The target was the UPF0102 protein DWQ28_09275 from Pseudomonadota, or possibly one domain of it: MIRIIGQRWEVCAAQFLRTREVTTIASNVRSRFGEIDLVALDGDTLVFIEVKFRATSRFGPASFSVTKRQQRRIALTADVFRSQHVEYCHWHCRFDIIGFDQSEGQIRLTWLQAAFYNTE

The starting binder was an antibody Fv, made of heavy-chain and light-chain variable domains: VH: EVQLVESGGGLVQPGRSLRLSCAASGFIDIYDEMHWARQVPGKGLEWVSGITLFIGSIEYADSVKGRFAMSRDNAKNSLYLEMNSLRTEDTALYYCAKDVYSDNPGIGNGMAVWGQGTTVTVSS VL: DIQMTQSPSSLSASVGDRVTITCRASQSIYNFLSWYQQKPGKAPKLLINSATSLQSGVPPWFSGSGSGTDFTLTISSLQPEDFATYYCQQSKTAKYTFGQGTKVEIK

Predicted structure:
Amino acid sequence: MIRIIGQRWEVCAAQFLRTREVTTIASNVRSRFGEIDLVALDGDTLVFIEVKFRATSRFGPASFSVTKRQQRRIALTADVFRSQHVEYCHWHCRFDIIGFDQSEGQIRLTWLQAAFYNTE
Amino acid sequence: EVQLVESGGGLVQPGRSLRLSCAASGFIDIYDEMHWARQVPGKGLEWVSGITLFIGSIEYADSVKGRFAMSRDNAKNSLYLEMNSLRTEDTALYYCAKDVYSDNPGIGNGMAVWGQGTTVTVSS
Amino acid sequence: DIQMTQSPSSLSASVGDRVTITCRASQSIYNFLSWYQQKPGKAPKLLINSATSLQSGVPPWFSGSGSGTDFTLTISSLQPEDFATYYCQQSKTAKYTFGQGTKVEIK
């Protein structure tokens, strides 16, 4: 019997990304500013990913978003990560959202690439 | 403890089809990945296909893509490999294997659980 | 596809010897490398995942090192039960690939 042990949406997102040749290299990256759910490599691009879950798909895939405050906290945490990993400090960065929601009793996955930009 | 038992191997002629089954006993996390690998006697291991159990994403080795179809039945704790258009080079011992979920995102999991294999022989 | 090349293809060694086996990837796989041991007539046994992490129950004389493209499995003092074939395997992509194997034989 296969059973679900808690909510592991970050694991599901990482598995999906791997099928798209995007390799996750870190998760739950923390700084005094905030947290990043996943950090991945998409070719020569360093991708910072926020994973979200909604119990309803009523608002559609394009409505997955993060607030401006959350965007800034993610960007600051991304800068900390880059400073701690010199191999990536000059790489192009991208901020993505992977959303999961329920539609007709099924889980849907939405991948919004470049969902926001570092405004600093 | 998880145990995997393969079945459905046998002798078939080239061009024919065969369906392999892998029955799992014990607990499987829905975030685990399941795989088929094969080995020609006296030769090395070759990965054949893999599936993520929750998302249902499937990948195949180029040597079998388009001919083999992998599926699962989560309620029966079973994994299947439908092998079509079999060739003599598909002759091998076929293993079912399971990755385990990793808390670290690299998710570069090793296949920690293996069955004992089921033999497929494709010859005229 | 990512090709995995092991070296050597085979080796002969005595009990107590230090044995090293190398695995080279055709592109960076970061640390997504596993090592397996296989004895004749048996299924493979996972020894190491993530390049360096020993699986539970694996003897402490096994170790793994490396990242990127070059990886090493070391058996610091070969025991009689360690004569086997060893495989590396990458999991950076969802299309896994194995090395061709290294057979460790009694001298």
């Amino acid at each position: 019997m296969i059973r679900i042990i808690g909510q592991r949406w970050e694991v599901c997102a990482a598995q999906f990304l791997r099928t798209r040749e995007v390799t996750t290299i870190a998760s739950n990256v923390r700084s005094r500013f905030g947290e990043i759910d996943l950090v991945a490599l998409d070719g020569d691009t360093l991708v910072f990913i926020e994973v979200k879950f909604r119990a309803t798909s009523r608002f559609g895939p394009a409505s997955f978003s993060v607030t401006k405050r959350q965007q800034r906290r993610i960007a600051l945490t991304a800068d900390v990560f880059r400073s701690q990993h010199v191999e990536y400090c000059h790489w192009h960065c991208r901020f993505d959202i992977i959303g999961f929601d329920q539609s007709e009793g099924q889980i849907r996955l939405t991948w919004l690439q470049a969902a926001f930009y570092n405004t600093e | 403890e998880v145990q995997l038992v393969e079945s459905g191997g046998g002798l078939v002629q080239p061009g024919r089809s065969l369906r392999l089954s892998c029955a799992a006993s014990g607990f499987i996390d829905i975030y685990d990945e399941m795989h088929w690998a094969r080995q020609v006697p006296g030769k090395g291991l070759e990965w054949v296909s893999g599936i993520t159990l929750f998302i249902g994403s499937i990948e195949y080795a180029d040597s079998v893509k388009g001919r083999f179809a992998m599926s699962r039945d989560n309620a029966k704790n079973s994994l299947y490999l439908e092998m079509n258009s079999l060739r003599t080079e598909d002759t091998a011992l076929y293993y079912c294997a399971k990755d385990v979920y990793s808390d670290n995102p690299g998710i570069g999991n090793g296949m920690a659980v293996w069955g004992q294999g089921t033999t497929v022989t494709v010859s005229s | 596809d990512i090709q995995m090349t092991q070296s050597p293809s085979s080796l002969s060694a005595s009990v107590g010897d230090r044995v090293t086996i190398t695995c080279r990837a055709s592109q960076s796989i970061y640390n997504f490398l596993s090592w397996y041991q296989q004895k004749p007539g048996k299924a493979p046994k996972l020894l190491i995942n993530s390049a360096t992490s020993l699986q539970s129950g694996v003897p402490p004389w096994f170790s793994g090192s490396g990242s990127g493209t070059d990886f090493t499995l070391t058996i610091s003092s070969l025991q009689p039960e360690d004569f086997a074939t060893y495989y590396c395997q990458q999991s950076k992509t969802a299309k896994y690939t194995f090395g061709q194997g290294t057979k460790v034989e009694i001298k």

The site ran from the target's N-terminal loop along a helix and onto a strand. Heavy-chain loops covered target Ile2 to Gln15, with salt bridges from heavy-chain Asp29 to target Arg8 and from heavy-chain Glu33 to target Arg18. The light chain met target Thr19, Thr23 and Leu41.

Each variant was built on the best design so far, called the template. Residues are numbered sequentially along each chain, not by an antibody scheme. However plausible they look, the structures and binding effects here were all computed, not measured.

## Light-chain Thr93 to Tyr

With light-chain Thr93 changed to Tyr, predicted binding fell. The threonine, in CDR-L3, had only grazed target Arg18. The variant could not be modelled reliably, so its contacts offered no explanation.

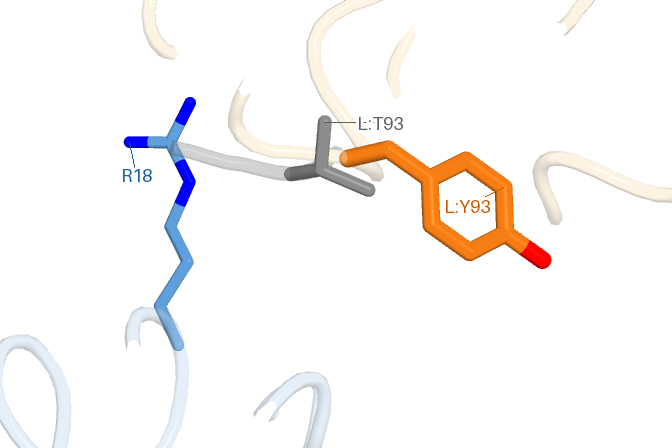
Light-chain Thr93 (gray) to Tyr (orange), beside target Arg18 (blue). In every panel, a dashed line is a polar contact in that particular model; only those that persist from model to model count as bonds in the text.

## Heavy-chain Gly106 to Thr

Changing heavy-chain Gly106 to Thr was expected to improve binding. This CDR-H3 glycine had hardly reached target Thr24, whereas threonine lay against target Thr24, Ile25 and Ala26. Filling the space along that strand probably outweighed the losses elsewhere, which included a hydrogen bond from heavy-chain Tyr31 to the backbone of target Gly6. The variant became the template.

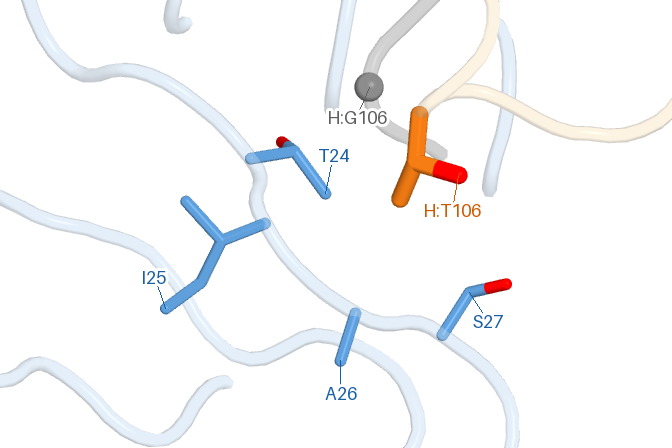
Heavy-chain Gly106 to Thr, with target Thr24, Ile25, Ala26 and Ser27.

## Light-chain Thr93 to Glu

The binder with light-chain Thr93 changed to Glu roughly matched the template in predicted binding. An acid might have paired with target Arg18, but the glutamate only brushed it, as threonine had. Heavy-chain Glu33 also lost its hold on target Gln15. Thr93 stayed.

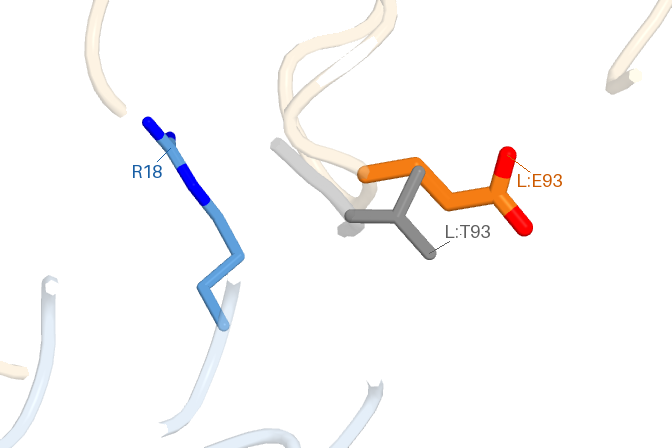
Light-chain Thr93 to Glu, near target Arg18.

## Heavy-chain Thr52 to Ile

Modelled binding after the substitution of heavy-chain Thr52 to Ile was improved. Both side chains rested against target Gln15 from CDR-H2, so no new partner explained the gain. The larger, nonpolar isoleucine may have covered the glutamine's methylene groups better, although heavy-chain Glu33 stopped packing against that residue. Ile52 was carried forward.

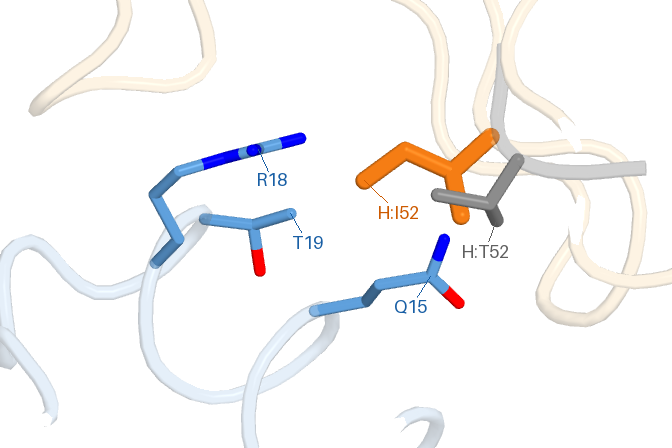
Heavy-chain Thr52 to Ile, with target Gln15, Arg18 and Thr19.

## Heavy-chain Ser57 to Arg

Swapped into the template, heavy-chain Ser57 to Arg impaired predicted binding. The small CDR-H2 serine had skimmed target Thr19. Arginine made fuller contact there but brought its positive charge close to target Arg20, and the repulsion probably cost more than the packing gained. The template kept its serine.

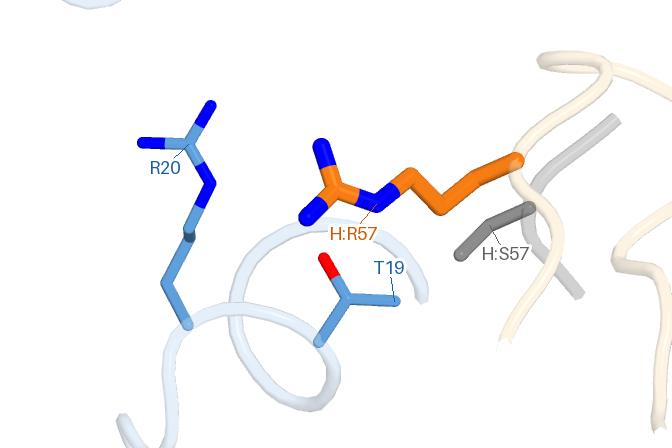
Heavy-chain Ser57 to Arg, beside target Thr19 and Arg20.

## Heavy-chain Tyr31 to Val, light-chain Tyr96 to Glu

With heavy-chain Tyr31 to Val and light-chain Tyr96 to Glu both in place, computed binding stayed about level. In CDR-H1, valine kept the contact with target Arg8 and the backbone hydrogen bond to target Gln15, but no longer reached target Cys12.

In CDR-L3, glutamate turned a glancing contact with target Arg18 into a salt bridge, and the backbone of light-chain Ser91 gained a hydrogen bond to the same arginine. A loss and a gain may have cancelled, but neither substitution was tested alone. Neither was kept.

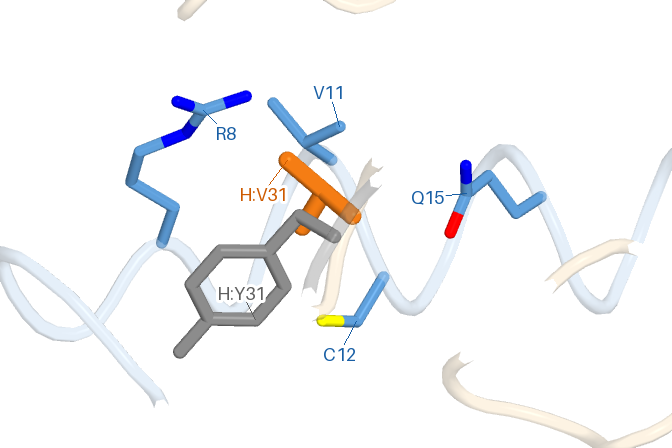
Heavy-chain Tyr31 to Val, with target Arg8, Val11, Cys12 and Gln15.

## Light-chain Thr93 to Ile

Light-chain Thr93 to Ile was expected to weaken binding. Like threonine, isoleucine scarcely met target Arg18. The contacts shifted in CDR-H3 instead, where heavy-chain Pro105 traded target Thr24 for Glu10 and new hydrogen bonds reached target Arg8 and Arg18. These shifts did not clearly explain the decline, though a nonpolar group may be poorly suited to this spot beside a charge. The substitution was dropped.

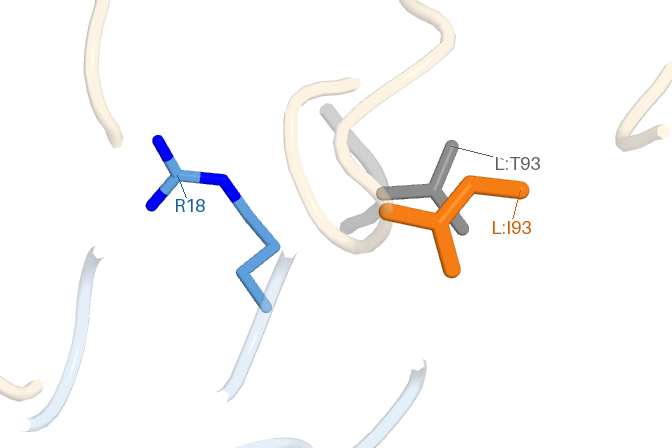
Light-chain Thr93 to Ile, next to target Arg18.

## Light-chain Lys92 to Val

The binder carrying light-chain Lys92 to Val was predicted to perform much like the template. Either residue sat against target Thr23, which suggested that this CDR-L3 contact needed neither lysine's length nor its charge. The template was unchanged.

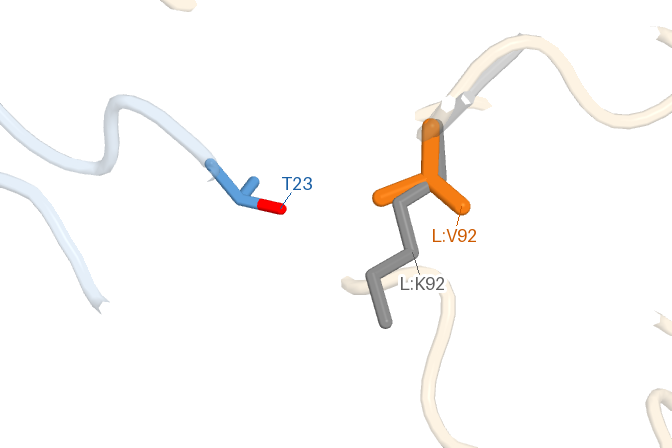
Light-chain Lys92 to Val, with target Thr23.

## Heavy-chain Tyr101 to Leu, light-chain Tyr30 to Phe

Under the pairing of heavy-chain Tyr101 to Leu and light-chain Tyr30 to Phe, predicted binding was stronger. The CDR-H3 tyrosine had been only loosely in touch with target Arg8 and Val11. Leucine settled against that valine, and its backbone formed a hydrogen bond to the arginine.

In CDR-L1, phenylalanine kept tyrosine's contacts with target Thr23 and Leu41 and added target Ile25, a largely nonpolar patch that plausibly suited a ring without a hydroxyl. Heavy-chain Pro105 lost contact with target Thr24. Either substitution or both could have produced the gain, and both entered the template.

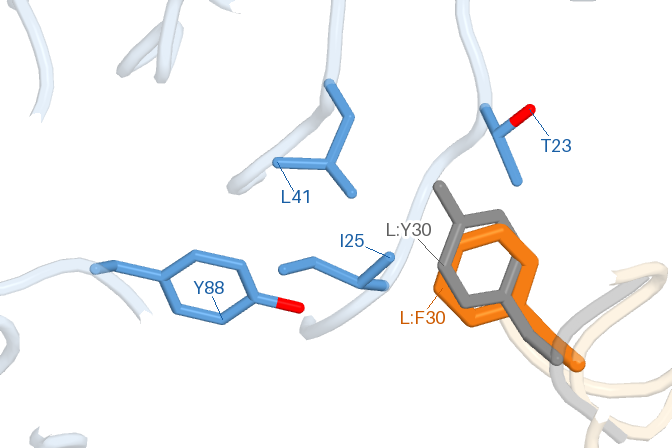
Light-chain Tyr30 to Phe, with target Thr23, Ile25, Leu41 and Tyr88.

## Heavy-chain Ile30 to Gly and Ser102 to Leu

Introduced together, heavy-chain Ile30 to Gly and Ser102 to Leu made little difference to modelled binding. Glycine gave up the CDR-H1 packing against target Ile2 and Ile4 but made a main-chain hydrogen bond with the backbone of target Arg3. Heavy-chain Phe54 picked up target Ile4, perhaps helping to compensate. In CDR-H3, leucine remained as marginal to target Arg8 and Val11 as serine had been. The pair was set aside.

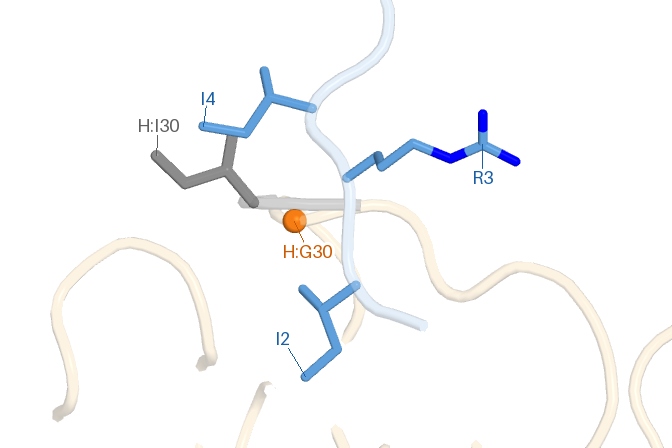
Heavy-chain Ile30 to Gly, with target Ile2, Arg3 and Ile4.

## Heavy-chain Tyr31 to Trp and Leu53 to Phe

With heavy-chain Tyr31 to Trp and Leu53 to Phe in place, predicted binding held about steady. Tryptophan preserved tyrosine's contacts and extended to target Ile4. In CDR-H2, leucine had grazed target Ile2, while phenylalanine found no consistent partner. Elsewhere, heavy-chain Ile55 gained target Gln15 and heavy-chain Leu101 lost target Val11. The added bulk seemed only to redistribute contacts, and neither substitution was retained.

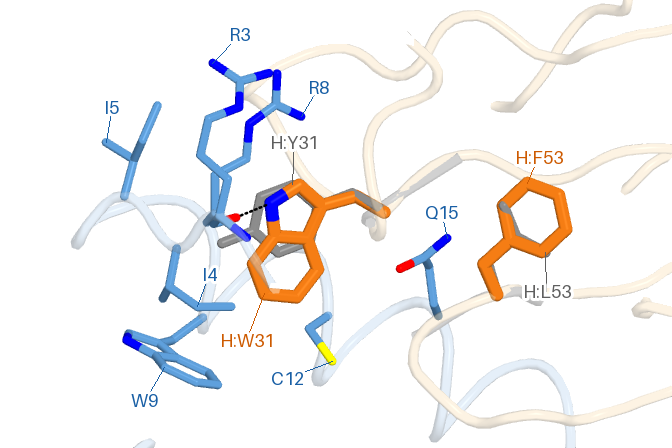
Heavy-chain Tyr31 to Trp and Leu53 to Phe, with target residues including Ile4, Arg8, Cys12 and Gln15.

## Light-chain Phe30 to Trp

Changing light-chain Phe30 to Trp was expected to reduce binding. Phenylalanine had spanned target Thr23, Ile25 and Leu41, but tryptophan held only Ile25. The larger ring probably could not sit as snugly on this patch, and Phe30 stayed.

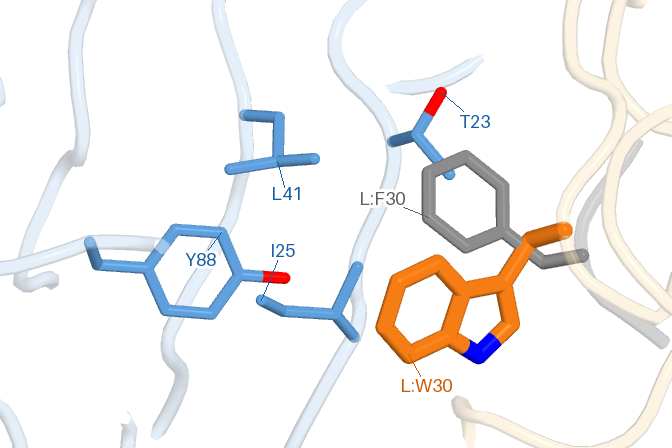
Light-chain Phe30 to Trp, with target Thr23, Ile25, Leu41 and Tyr88.

## Light-chain Ala94 to Ser

The binder with light-chain Ala94 changed to Ser was on a par with the template in computed binding. The CDR-L3 alanine had rested on target Thr19, whereas serine only skirted target Arg18 and Thr19. Heavy-chain Leu101 also slipped off target Val11. These losses apparently mattered little, and the template kept alanine.

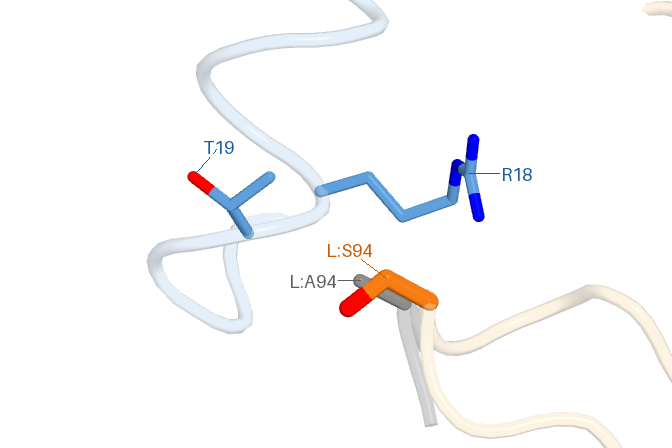
Light-chain Ala94 to Ser, near target Arg18 and Thr19.

## Heavy-chain Pro105 to Ile

Predicted binding after the substitution of heavy-chain Pro105 to Ile was severely impaired. This CDR-H3 proline had nestled between target Val11 on the helix and target Ser27 and Leu38 on the strands. Isoleucine managed only a faint contact with Val11.

The effects spread across the interface. Heavy-chain Thr106 lost target Ile25, heavy-chain Phe54 lost target Ile107, and heavy-chain Glu33 lost its hydrogen bond to target Gln15. New packing by other residues along the target helix did not make up for this. Proline's compact ring probably both fitted the recess and held the loop in shape, and it was kept.

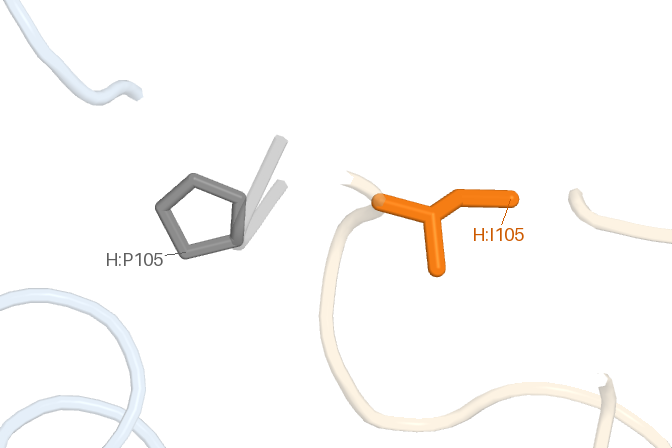
Heavy-chain Pro105 to Ile, with the old binder overlaid on the new pose and no target residue near enough to draw.

## The resulting design

The best design combined heavy-chain Thr52 to Ile, Tyr101 to Leu and Gly106 to Thr with light-chain Tyr30 to Phe. It was predicted to bind far better than the starting antibody, and its interface was modelled with confidence.

Its sequence was: VH: EVQLVESGGGLVQPGRSLRLSCAASGFIDIYDEMHWARQVPGKGLEWVSGIILFIGSIEYADSVKGRFAMSRDNAKNSLYLEMNSLRTEDTALYYCAKDVLSDNPTIGNGMAVWGQGTTVTVSS VL: DIQMTQSPSSLSASVGDRVTITCRASQSIFNFLSWYQQKPGKAPKLLINSATSLQSGVPPWFSGSGSGTDFTLTISSLQPEDFATYYCQQSKTAKYTFGQGTKVEIK

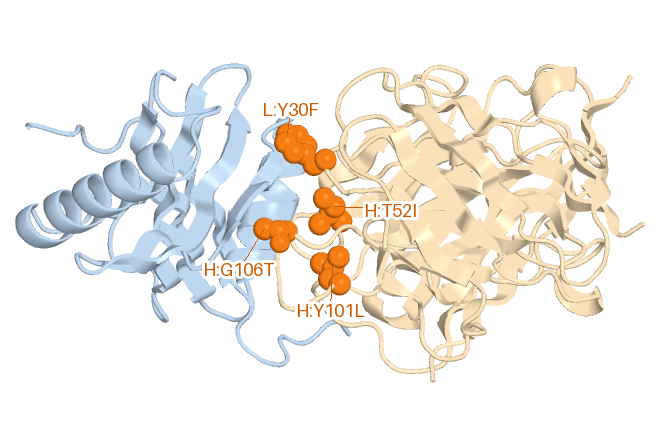
The final complex, with the target in pale blue, the binder in pale orange and the side chains that differ from the start as orange spheres.

## What this target wants

The predictions favored compact, closely fitting side chains where the target's helix met its strands. In the heavy chain, that meant proline at 105 and threonine at 106, along with isoleucine at 52 against target Gln15. They also favored heavy-chain Leu101 on target Val11 together with light-chain Phe30 on target Thr23, Ile25 and Leu41, though those two were introduced only as a pair.

Around these positions, the modelled interface used acids to meet the target's arginines: heavy-chain Asp29 and Asp103 at target Arg8, and heavy-chain Glu33 at target Arg18. The aromatic ring of heavy-chain Phe54 covered target Trp9, Cys12, Phe100 and Ile107. These binder residues were never varied, so their importance was inferred from contacts alone.

Light-chain positions 92 and 94 tolerated the substitutions tried without benefiting, and light-chain 93 did best with threonine or glutamate. The predictions argued against tyrosine or isoleucine there, an oversized ring at light-chain 30, a positive charge at heavy-chain 57 near target Arg20 and, most strongly, exchanging heavy-chain Pro105 for isoleucine.